Design review of a nanobody against a Rhodobacterales NYN domain-containing protein

The target was an NYN domain-containing protein from Rhodobacterales: MRRSKAPENWAVVDGSNILHWREGIPDIATVREVVDALTASGLTPGVVFDANVGYKISDRYMNYKALASLLGLPVDRVMVAPKGTPADPLILQVARDLGATIVTNDRFRDWVDDYPNVLQAKELVQGGYRNGTLWLAL

The starting nanobody, numbered sequentially rather than by an antibody scheme, was: DVQLVESGGGLVQPGGSLRLSCVASGFNLIFFANGWVRQAPGKGLEWVSEIDVLSKTSYADSVKGRFAISRDNAKNTLYLQMNRLKPEDTAVYYCARGENDGSSFDYAGQGTQVTVSS

Co-folded model of the target and the binder:
């Protein structure tokens, strides 16, 4: 009988930040590429978007089920922040409670006092594109 | 295989307390709103309590001040502390998963019976 593995290696992806990593153009395929790279690295990605993501990519609101379909993820791996609510506290809550690596180029400066232990860790993974190729500072 | 498994129900006298637990598997509670609904004998489903993705709690008027919802995200477990129980609290209690931006539930467990009787 195979013994159950230790806790999952979660990565929480700041989807709305990453959406613009390729030349500042909002593109869901960029988020998918990041998700695939994290999975290949042995992490378990969950993606958080703000409520405006659907308008940026398709000119309409999109819920988490539609976004999960576009990303090829189970619906329990994608969150959309409630309208009028920033995504940042959701991202930081997941990182704190699951011990997740955070993938974003955002520094969360407005949240330092609320989430000091999370924001001091090496768990902020930055990335971008270099000559058309995704890089992540894993 | 998403599962929600409720436990902690039982027979209790009026004024007593029970703590319900709901263990989730196949997904993490932190990514969803989570809540409790109940069904009294011969009645429809009644919303009882909810904890949203930002950990903000809300309660039906009939239980406010007596019930407390909480979750332990590291254990993937939702709780309902029920105090000062009344006979009208007799029901099957279901743990539920909902939309992360609303109170609509899209998944529920099989339930645990709570009976409040002298």

All structures and binding effects described here were computed predictions, not measurements.

The first step made F32→M + N100→Q in the binder, and predicted affinity rose sharply. M32 lay against target Y64 and D76, as the phenylalanine had. N100 had rested on target Y64 and M79, whereas Q100 kept the Y64 contact and formed hydrogen bonds to the backbone of target V78 and V80. The extra methylene of glutamine probably let its amide reach the edge of that strand. This was the most visible change, although the pairing left each mutation's share unknown. The double mutant became the reference.

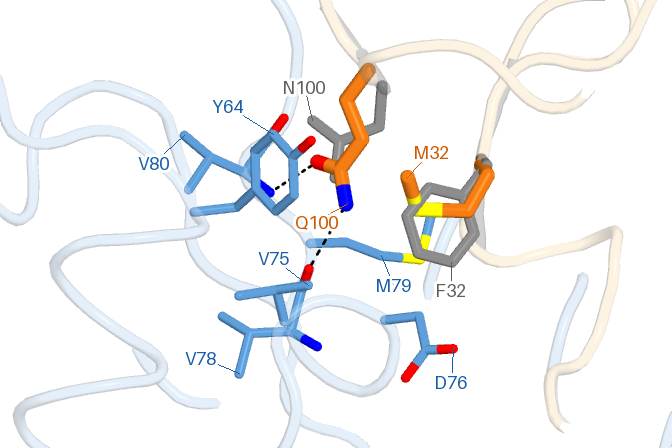
F32→M + N100→Q near target Y64, D76 and V78 to V80, with old side chains in gray, new ones in orange and target residues in blue. Dashes in these pictures mark polar contacts in a single prediction; only those that persist from model to model count as bonds in the text.

Step 2, V53→I, improved the modelled interface. Binder V53 had touched target M79 and L90. The isoleucine touched L90 and kept the backbone hydrogen bond to target Q93. A slightly larger branched side chain may have fitted this nonpolar patch better, but no new contact accounted for the gain. I53 was carried forward.

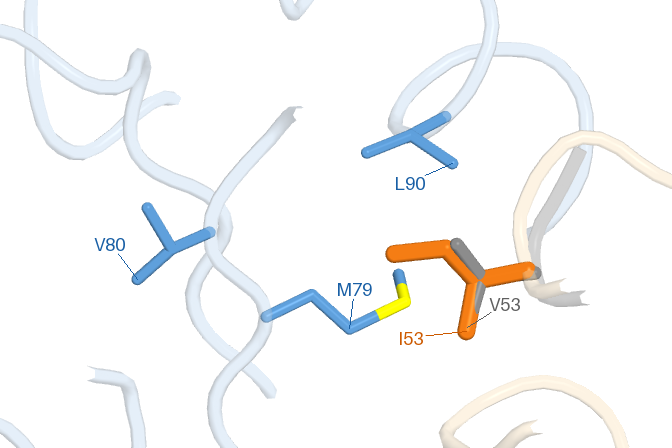
V53→I beside target M79, V80 and L90.

Step 3 combined F31→T + L54→Y, and predicted affinity fell steeply. Binder F31 had sat among target W10, D76, R77, M79, V94 and L98, bridging strands, a loop and a helix. Threonine made a hydrogen bond to the D76 backbone but lay against only D76 and M79. Binder Y54 kept the leucine's contacts with target P82, T85 and L90 and added A81. Nearby, binder I30 and S55 lost their hold on target Q93, and I53 left target L90. Emptying the largely hydrophobic site around F31 was the likelier cause, though the bulky tyrosine could also have displaced its neighbours. Neither mutation was kept.

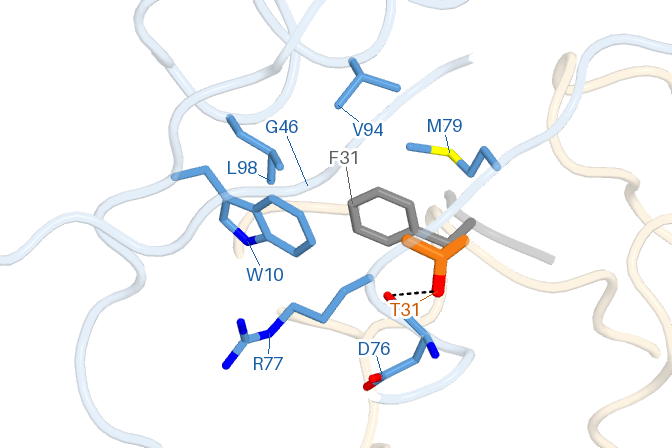
F31→T among target W10, D76, R77, M79, V94 and L98.

In step 4, F31→L + L54→R was predicted to be severely damaging. Of the phenylalanine's partners, L31 retained only target W10, which suggested that a smaller aliphatic group could not stand in for the broad, flat ring. Binder R54 touched target P82 but no longer T85 or L90. The contact of binder I53 with target L90 and the hydrogen bond from binder S55 to target Q93 disappeared again. Both mutated positions lost contacts, so either could have contributed, and the reference stayed as it was.

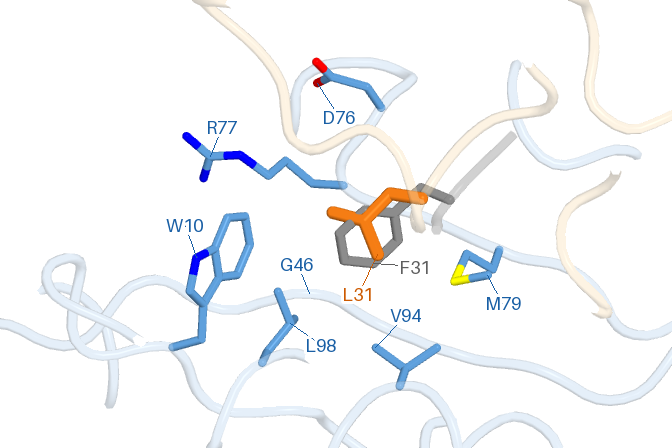
F31→L with target W10, M79, V94, L98 and their neighbours.

With F31→R + Q100→L in step 5, the modelled interface deteriorated badly. The variant could not be placed reliably on the target, so only the old contacts offered an explanation. Arginine brought a charge to the position that had faced target W10, M79 and V94, while leucine had no amide with which to bond to the backbone of target V78 and V80. The pair was discarded.

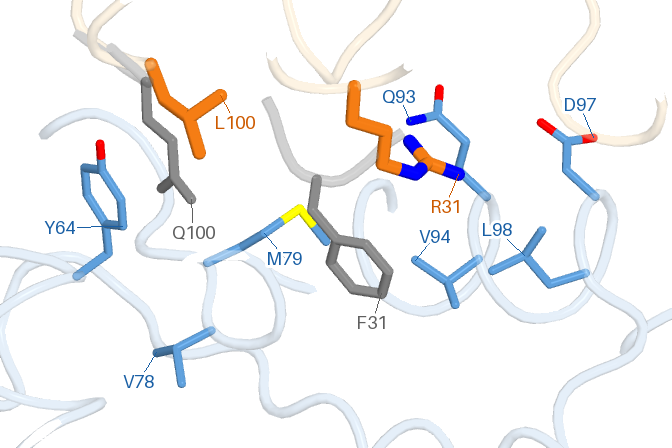
F31→R + Q100→L, laid onto the reference pose, with target Y64, V78, M79, V94 and L98.

Step 6 introduced F27→V + F31→K, and predicted affinity fell far below that of the reference. Again no dependable binding arrangement emerged. Binder F27 had leaned on target D76, and valine offered a shorter reach. Lysine at binder position 31 replaced a rigid aromatic surface with a flexible chain whose charged tip would presumably be costly to bury. These mutations were also dropped.

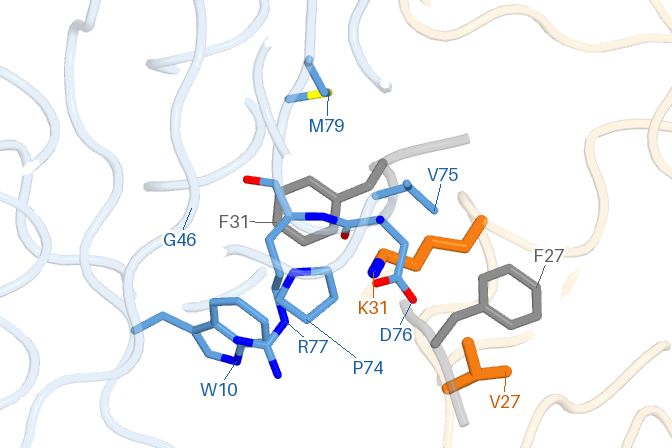
F27→V + F31→K, superimposed on the reference pose, near target W10, D76, R77 and M79.

Step 7 was the single mutation I53→Q, which lowered predicted affinity. The backbone hydrogen bond to target Q93 survived, but the side chain traded target L90 for M79. Binder F31 also shifted its contacts, gaining target G46 and losing V94. Since valine too had done less well than isoleucine, the position seemed to prefer a side chain that was both nonpolar and somewhat larger than valine. I53 remained.

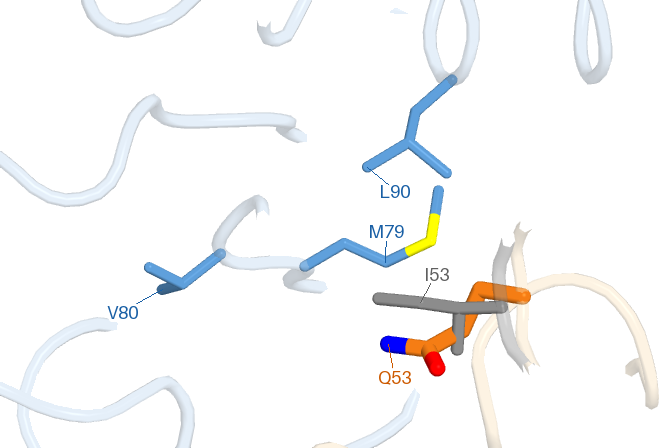
I53→Q next to target M79, V80 and L90.

Step 8 paired L54→E + S104→G and was predicted to be advantageous. Binder L54 had touched target P82, T85 and L90, whereas glutamate touched only P82. Binder position 104 had no consistent contact with the target as either serine or glycine. Elsewhere, binder N28 moved from target W10 to L98, and binder F31 exchanged target L98 for G46. These contacts did not explain the gain. Glutamate may have suited a partly exposed position, or glycine may have eased the conformation of the loop bearing binder Q100. Both mutations entered the reference.

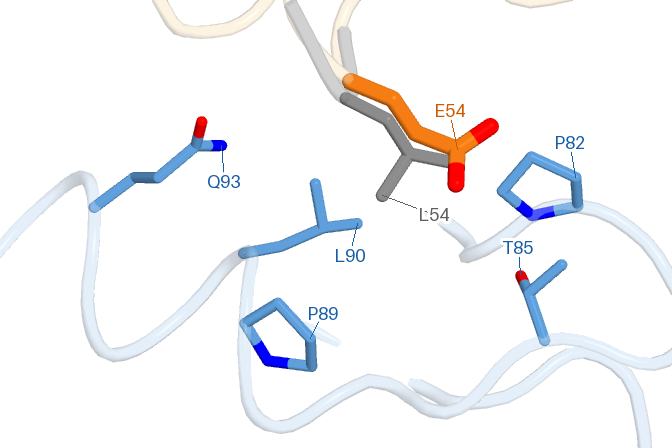
L54→E beside target P82, T85, P89, L90 and Q93.

The modelled interface deteriorated in step 9, which made M32→L + E54→L. Restoring leucine at binder position 54 recovered the contacts with target T85 and L90. L32 kept target Y64 but lost D76, and the salt bridge from binder R97 to D76 was lost as well. Binder N28 returned from target L98 to W10 and gained a backbone hydrogen bond to D76. The longer, unbranched methionine may have supported the arrangement around D76 better than leucine, but removing E54 could equally have mattered. The reference kept M32 and E54.

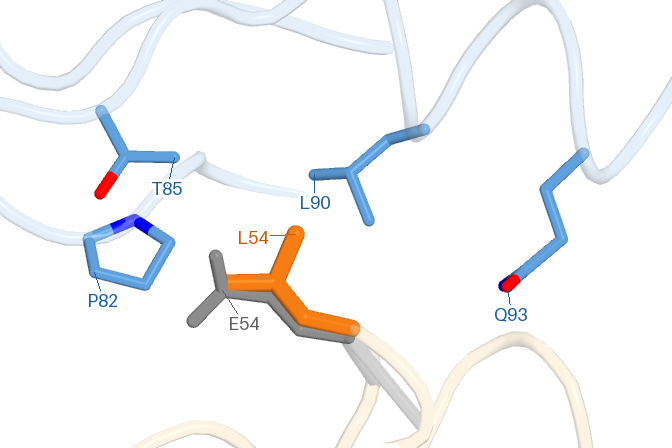
E54→L with target P82, T85, L90 and Q93.

Step 10 tried G26→N + S55→H, and predicted affinity fell. Binder position 26 only grazed target D76 with either residue. Binder S55 had formed a hydrogen bond to target Q93, while histidine merely brushed Q93 and D97. Binder I30 also lost target Q93, and F31 lost target V94. Binder N28 swapped target L98 for W10 and gained hydrogen bonds to D76, evidently without making up the difference. The larger imidazole plausibly loosened the fit along the target helix bearing Q93 and V94, although it was not tested alone. The variant was set aside.

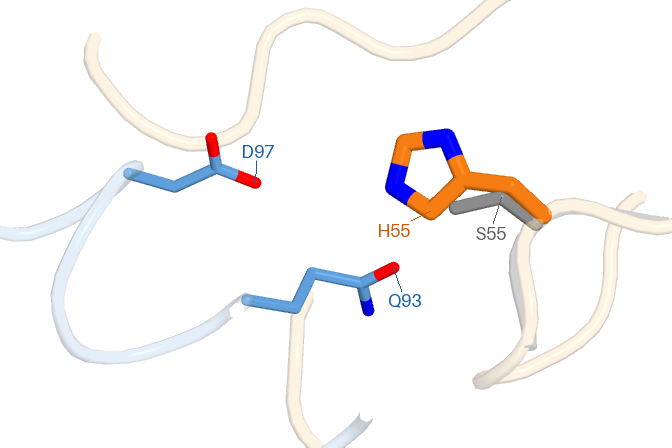
S55→H near target Q93 and D97.

In step 11, G26→I + E99→A was predicted to be highly damaging, and the model gave no trustworthy placement of the nanobody. Binder E99 had made a hydrogen bond to target Y64 and a salt bridge with K65, neither of which an alanine side chain can form. Isoleucine at binder position 26 may also have strained a backbone that relied on the flexibility of glycine. The two effects could not be separated, and neither mutation went forward.

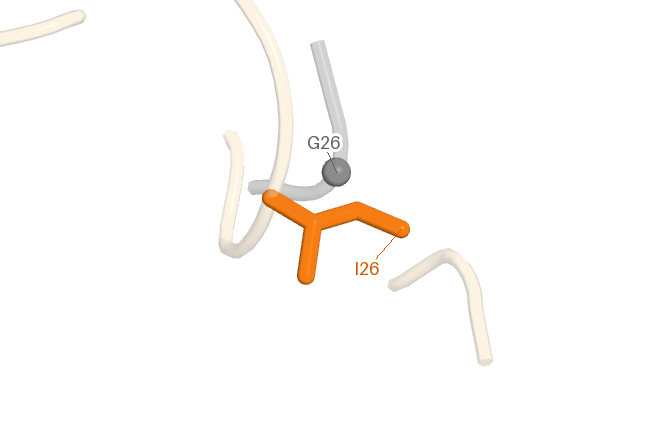
G26→I, laid onto the reference pose, with no target residue close enough to be drawn.

Step 12 made F31→R alone, and predicted affinity dropped sharply. In the reference, the ring had been surrounded by target W10, G46, D76, R77, M79 and V94. With arginine, the position of the whole nanobody became uncertain. A change at position 31 was therefore enough by itself to undo the modelled interface. The nearby acid, target D76, did not rescue a positive side chain, probably because the site was mostly nonpolar and also bordered by target R77. F31 was retained.

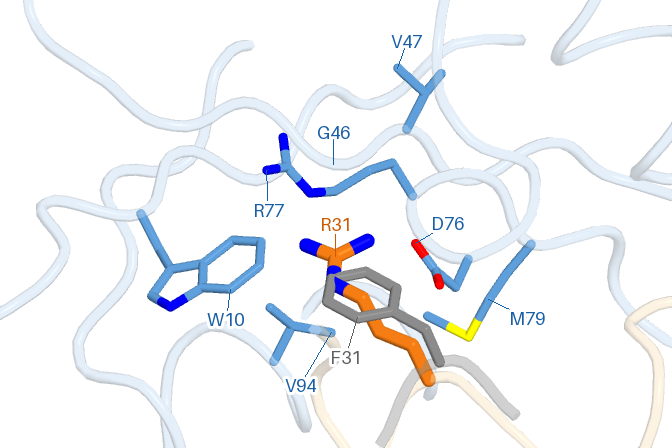
F31→R, overlaid on the reference pose, among target W10, G46, D76, R77, M79 and V94.

After F27→D + F31→I in step 13, the modelled interface deteriorated greatly, leaving no reliable complex to inspect. Aspartate at binder position 27 would have put a negative charge near target D76, where the aromatic ring had rested. Isoleucine kept position 31 hydrophobic but lacked the reach and flat face of phenylalanine. The result was consistent with a need for shape as well as hydrophobicity there, although repulsion at position 27 could also have explained it. The reference was unchanged.

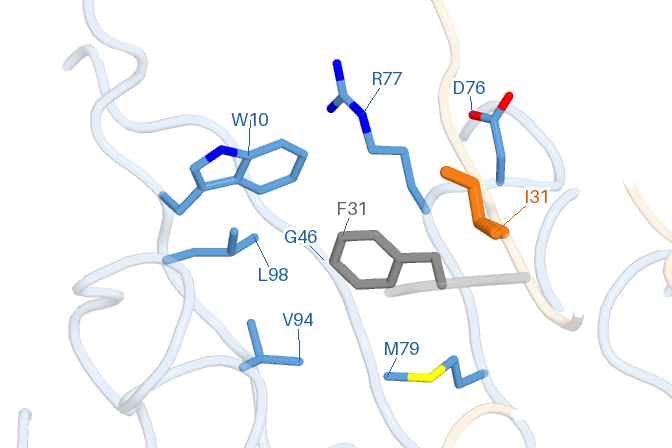
F31→I, placed on the reference pose, with target W10, D76, M79, V94 and L98.

Step 14, Q100→M, produced a large fall in predicted affinity. Methionine still touched target M79, but it lost the contact with Y64 and the hydrogen bonds to the V78 and V80 backbone. Neighbouring binder E99 also lost its hydrogen bond to target Y64. Methionine is similar in length to glutamine, so this single mutation pointed to the amide as the important feature. The shorter asparagine of the starting design had not made those backbone bonds either, suggesting that both reach and chemistry were needed. Q100 stayed.

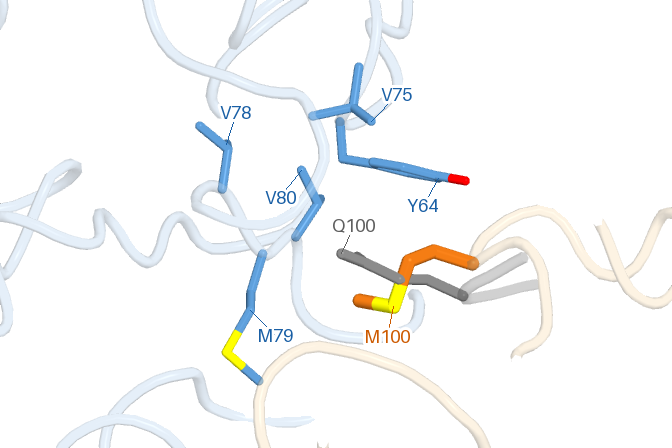
Q100→M beside target Y64, V78, M79 and V80.

Step 15 brought F31→N + S55→G, a pair predicted to be strongly damaging. The nanobody found no convincing position on the target. Asparagine was probably too small and polar for the site lined by target W10, M79 and V94, and glycine removed the hydroxyl available to bond with target Q93. The earlier results made loss of the ring the main suspect, without clearing the glycine. Neither was adopted.

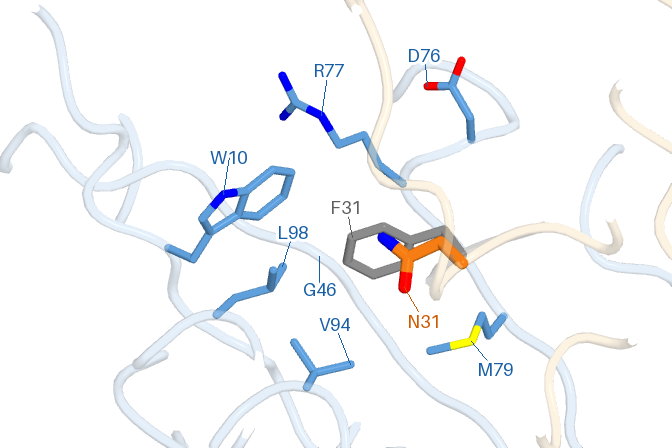
F31→N, laid onto the reference pose, near target W10, G46, M79, V94 and L98.

With N28→D + I30→V in step 16, predicted affinity declined. Binder I30 had stretched along target Q93, V94, D97 and L98, and the shorter valine no longer reached D97. Binder D28 rested on target W10 instead of L98, while binder F31 regained L98. Reduced coverage of the helix may have been responsible, as may an added negative charge in a loop that bound between target D76 and D97. The reference kept N28 and I30.

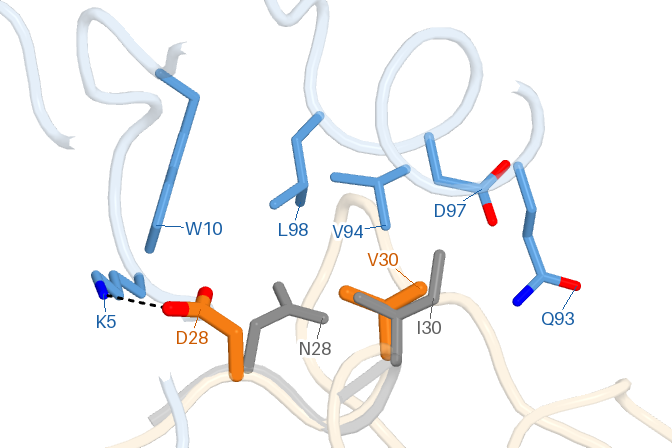
N28→D + I30→V with target W10, Q93, V94, D97 and L98.

Step 17 made F27→P + S55→T, and the modelled interface deteriorated severely. The complex was too uncertain for new contacts to be read. Proline removed the ring that had lain on target D76 and may have distorted the loop carrying binder I30 and F31. Threonine kept a hydroxyl for target Q93 and looked the milder change, but its added methyl group was not assessed separately. Both were rejected.

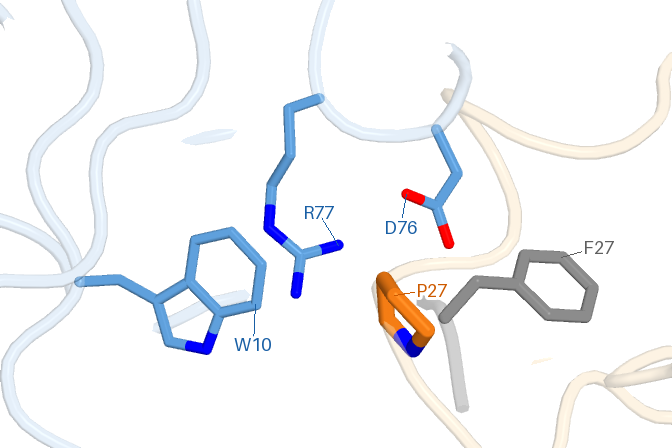
F27→P near target W10, D76 and R77.

The best design was the reference established in step 8, which carried F32→M + V53→I + L54→E + N100→Q + S104→G. Its interface was modelled with confidence, and its predicted affinity was far above that of the starting nanobody.

Its sequence was: DVQLVESGGGLVQPGGSLRLSCVASGFNLIFMANGWVRQAPGKGLEWVSEIDIESKTSYADSVKGRFAISRDNAKNTLYLQMNRLKPEDTAVYYCARGEQDGSGFDYAGQGTQVTVSS

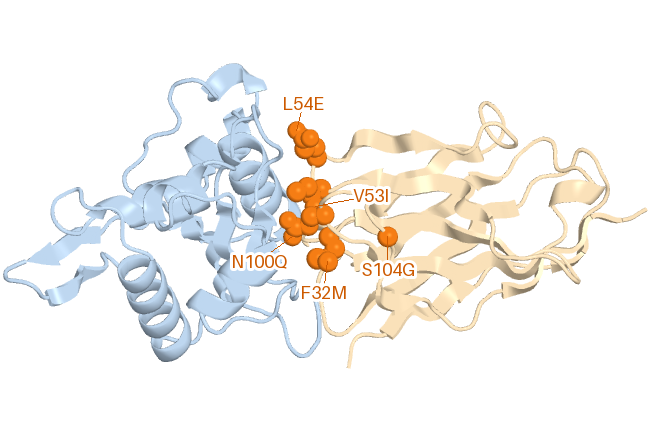
The whole final complex, with the target in pale blue, the binder in pale orange and side chains that differ from the start as orange spheres.

Against this target, the predictions most clearly favored phenylalanine at binder position 31, filling the site around target W10, M79 and V94, and glutamine at position 100, bonding to the backbone of target V78 and V80. They also preferred isoleucine at binder position 53, near target M79 and L90, over valine or glutamine. Single mutations supported each of these choices.

The remaining preferences came from paired mutations and were less certain. Along the target helix from Q93 to L98, the predictions favored the full length of binder I30 and the small hydroxyl side chain of S55, with the unmutated binder N73 bonding to target D97. Around target Y64, K65 and D76, they favored an aromatic F27, a flexible M32 and an acidic E99 in the binder, whose unmutated R97 paired with D76. Binder E54 and G104 were favored together, for unclear reasons. The changes to avoid were charged or smaller residues at position 31, loss of the amide at position 100 and, more tentatively, replacement of F27 or loss of the acid at position 99.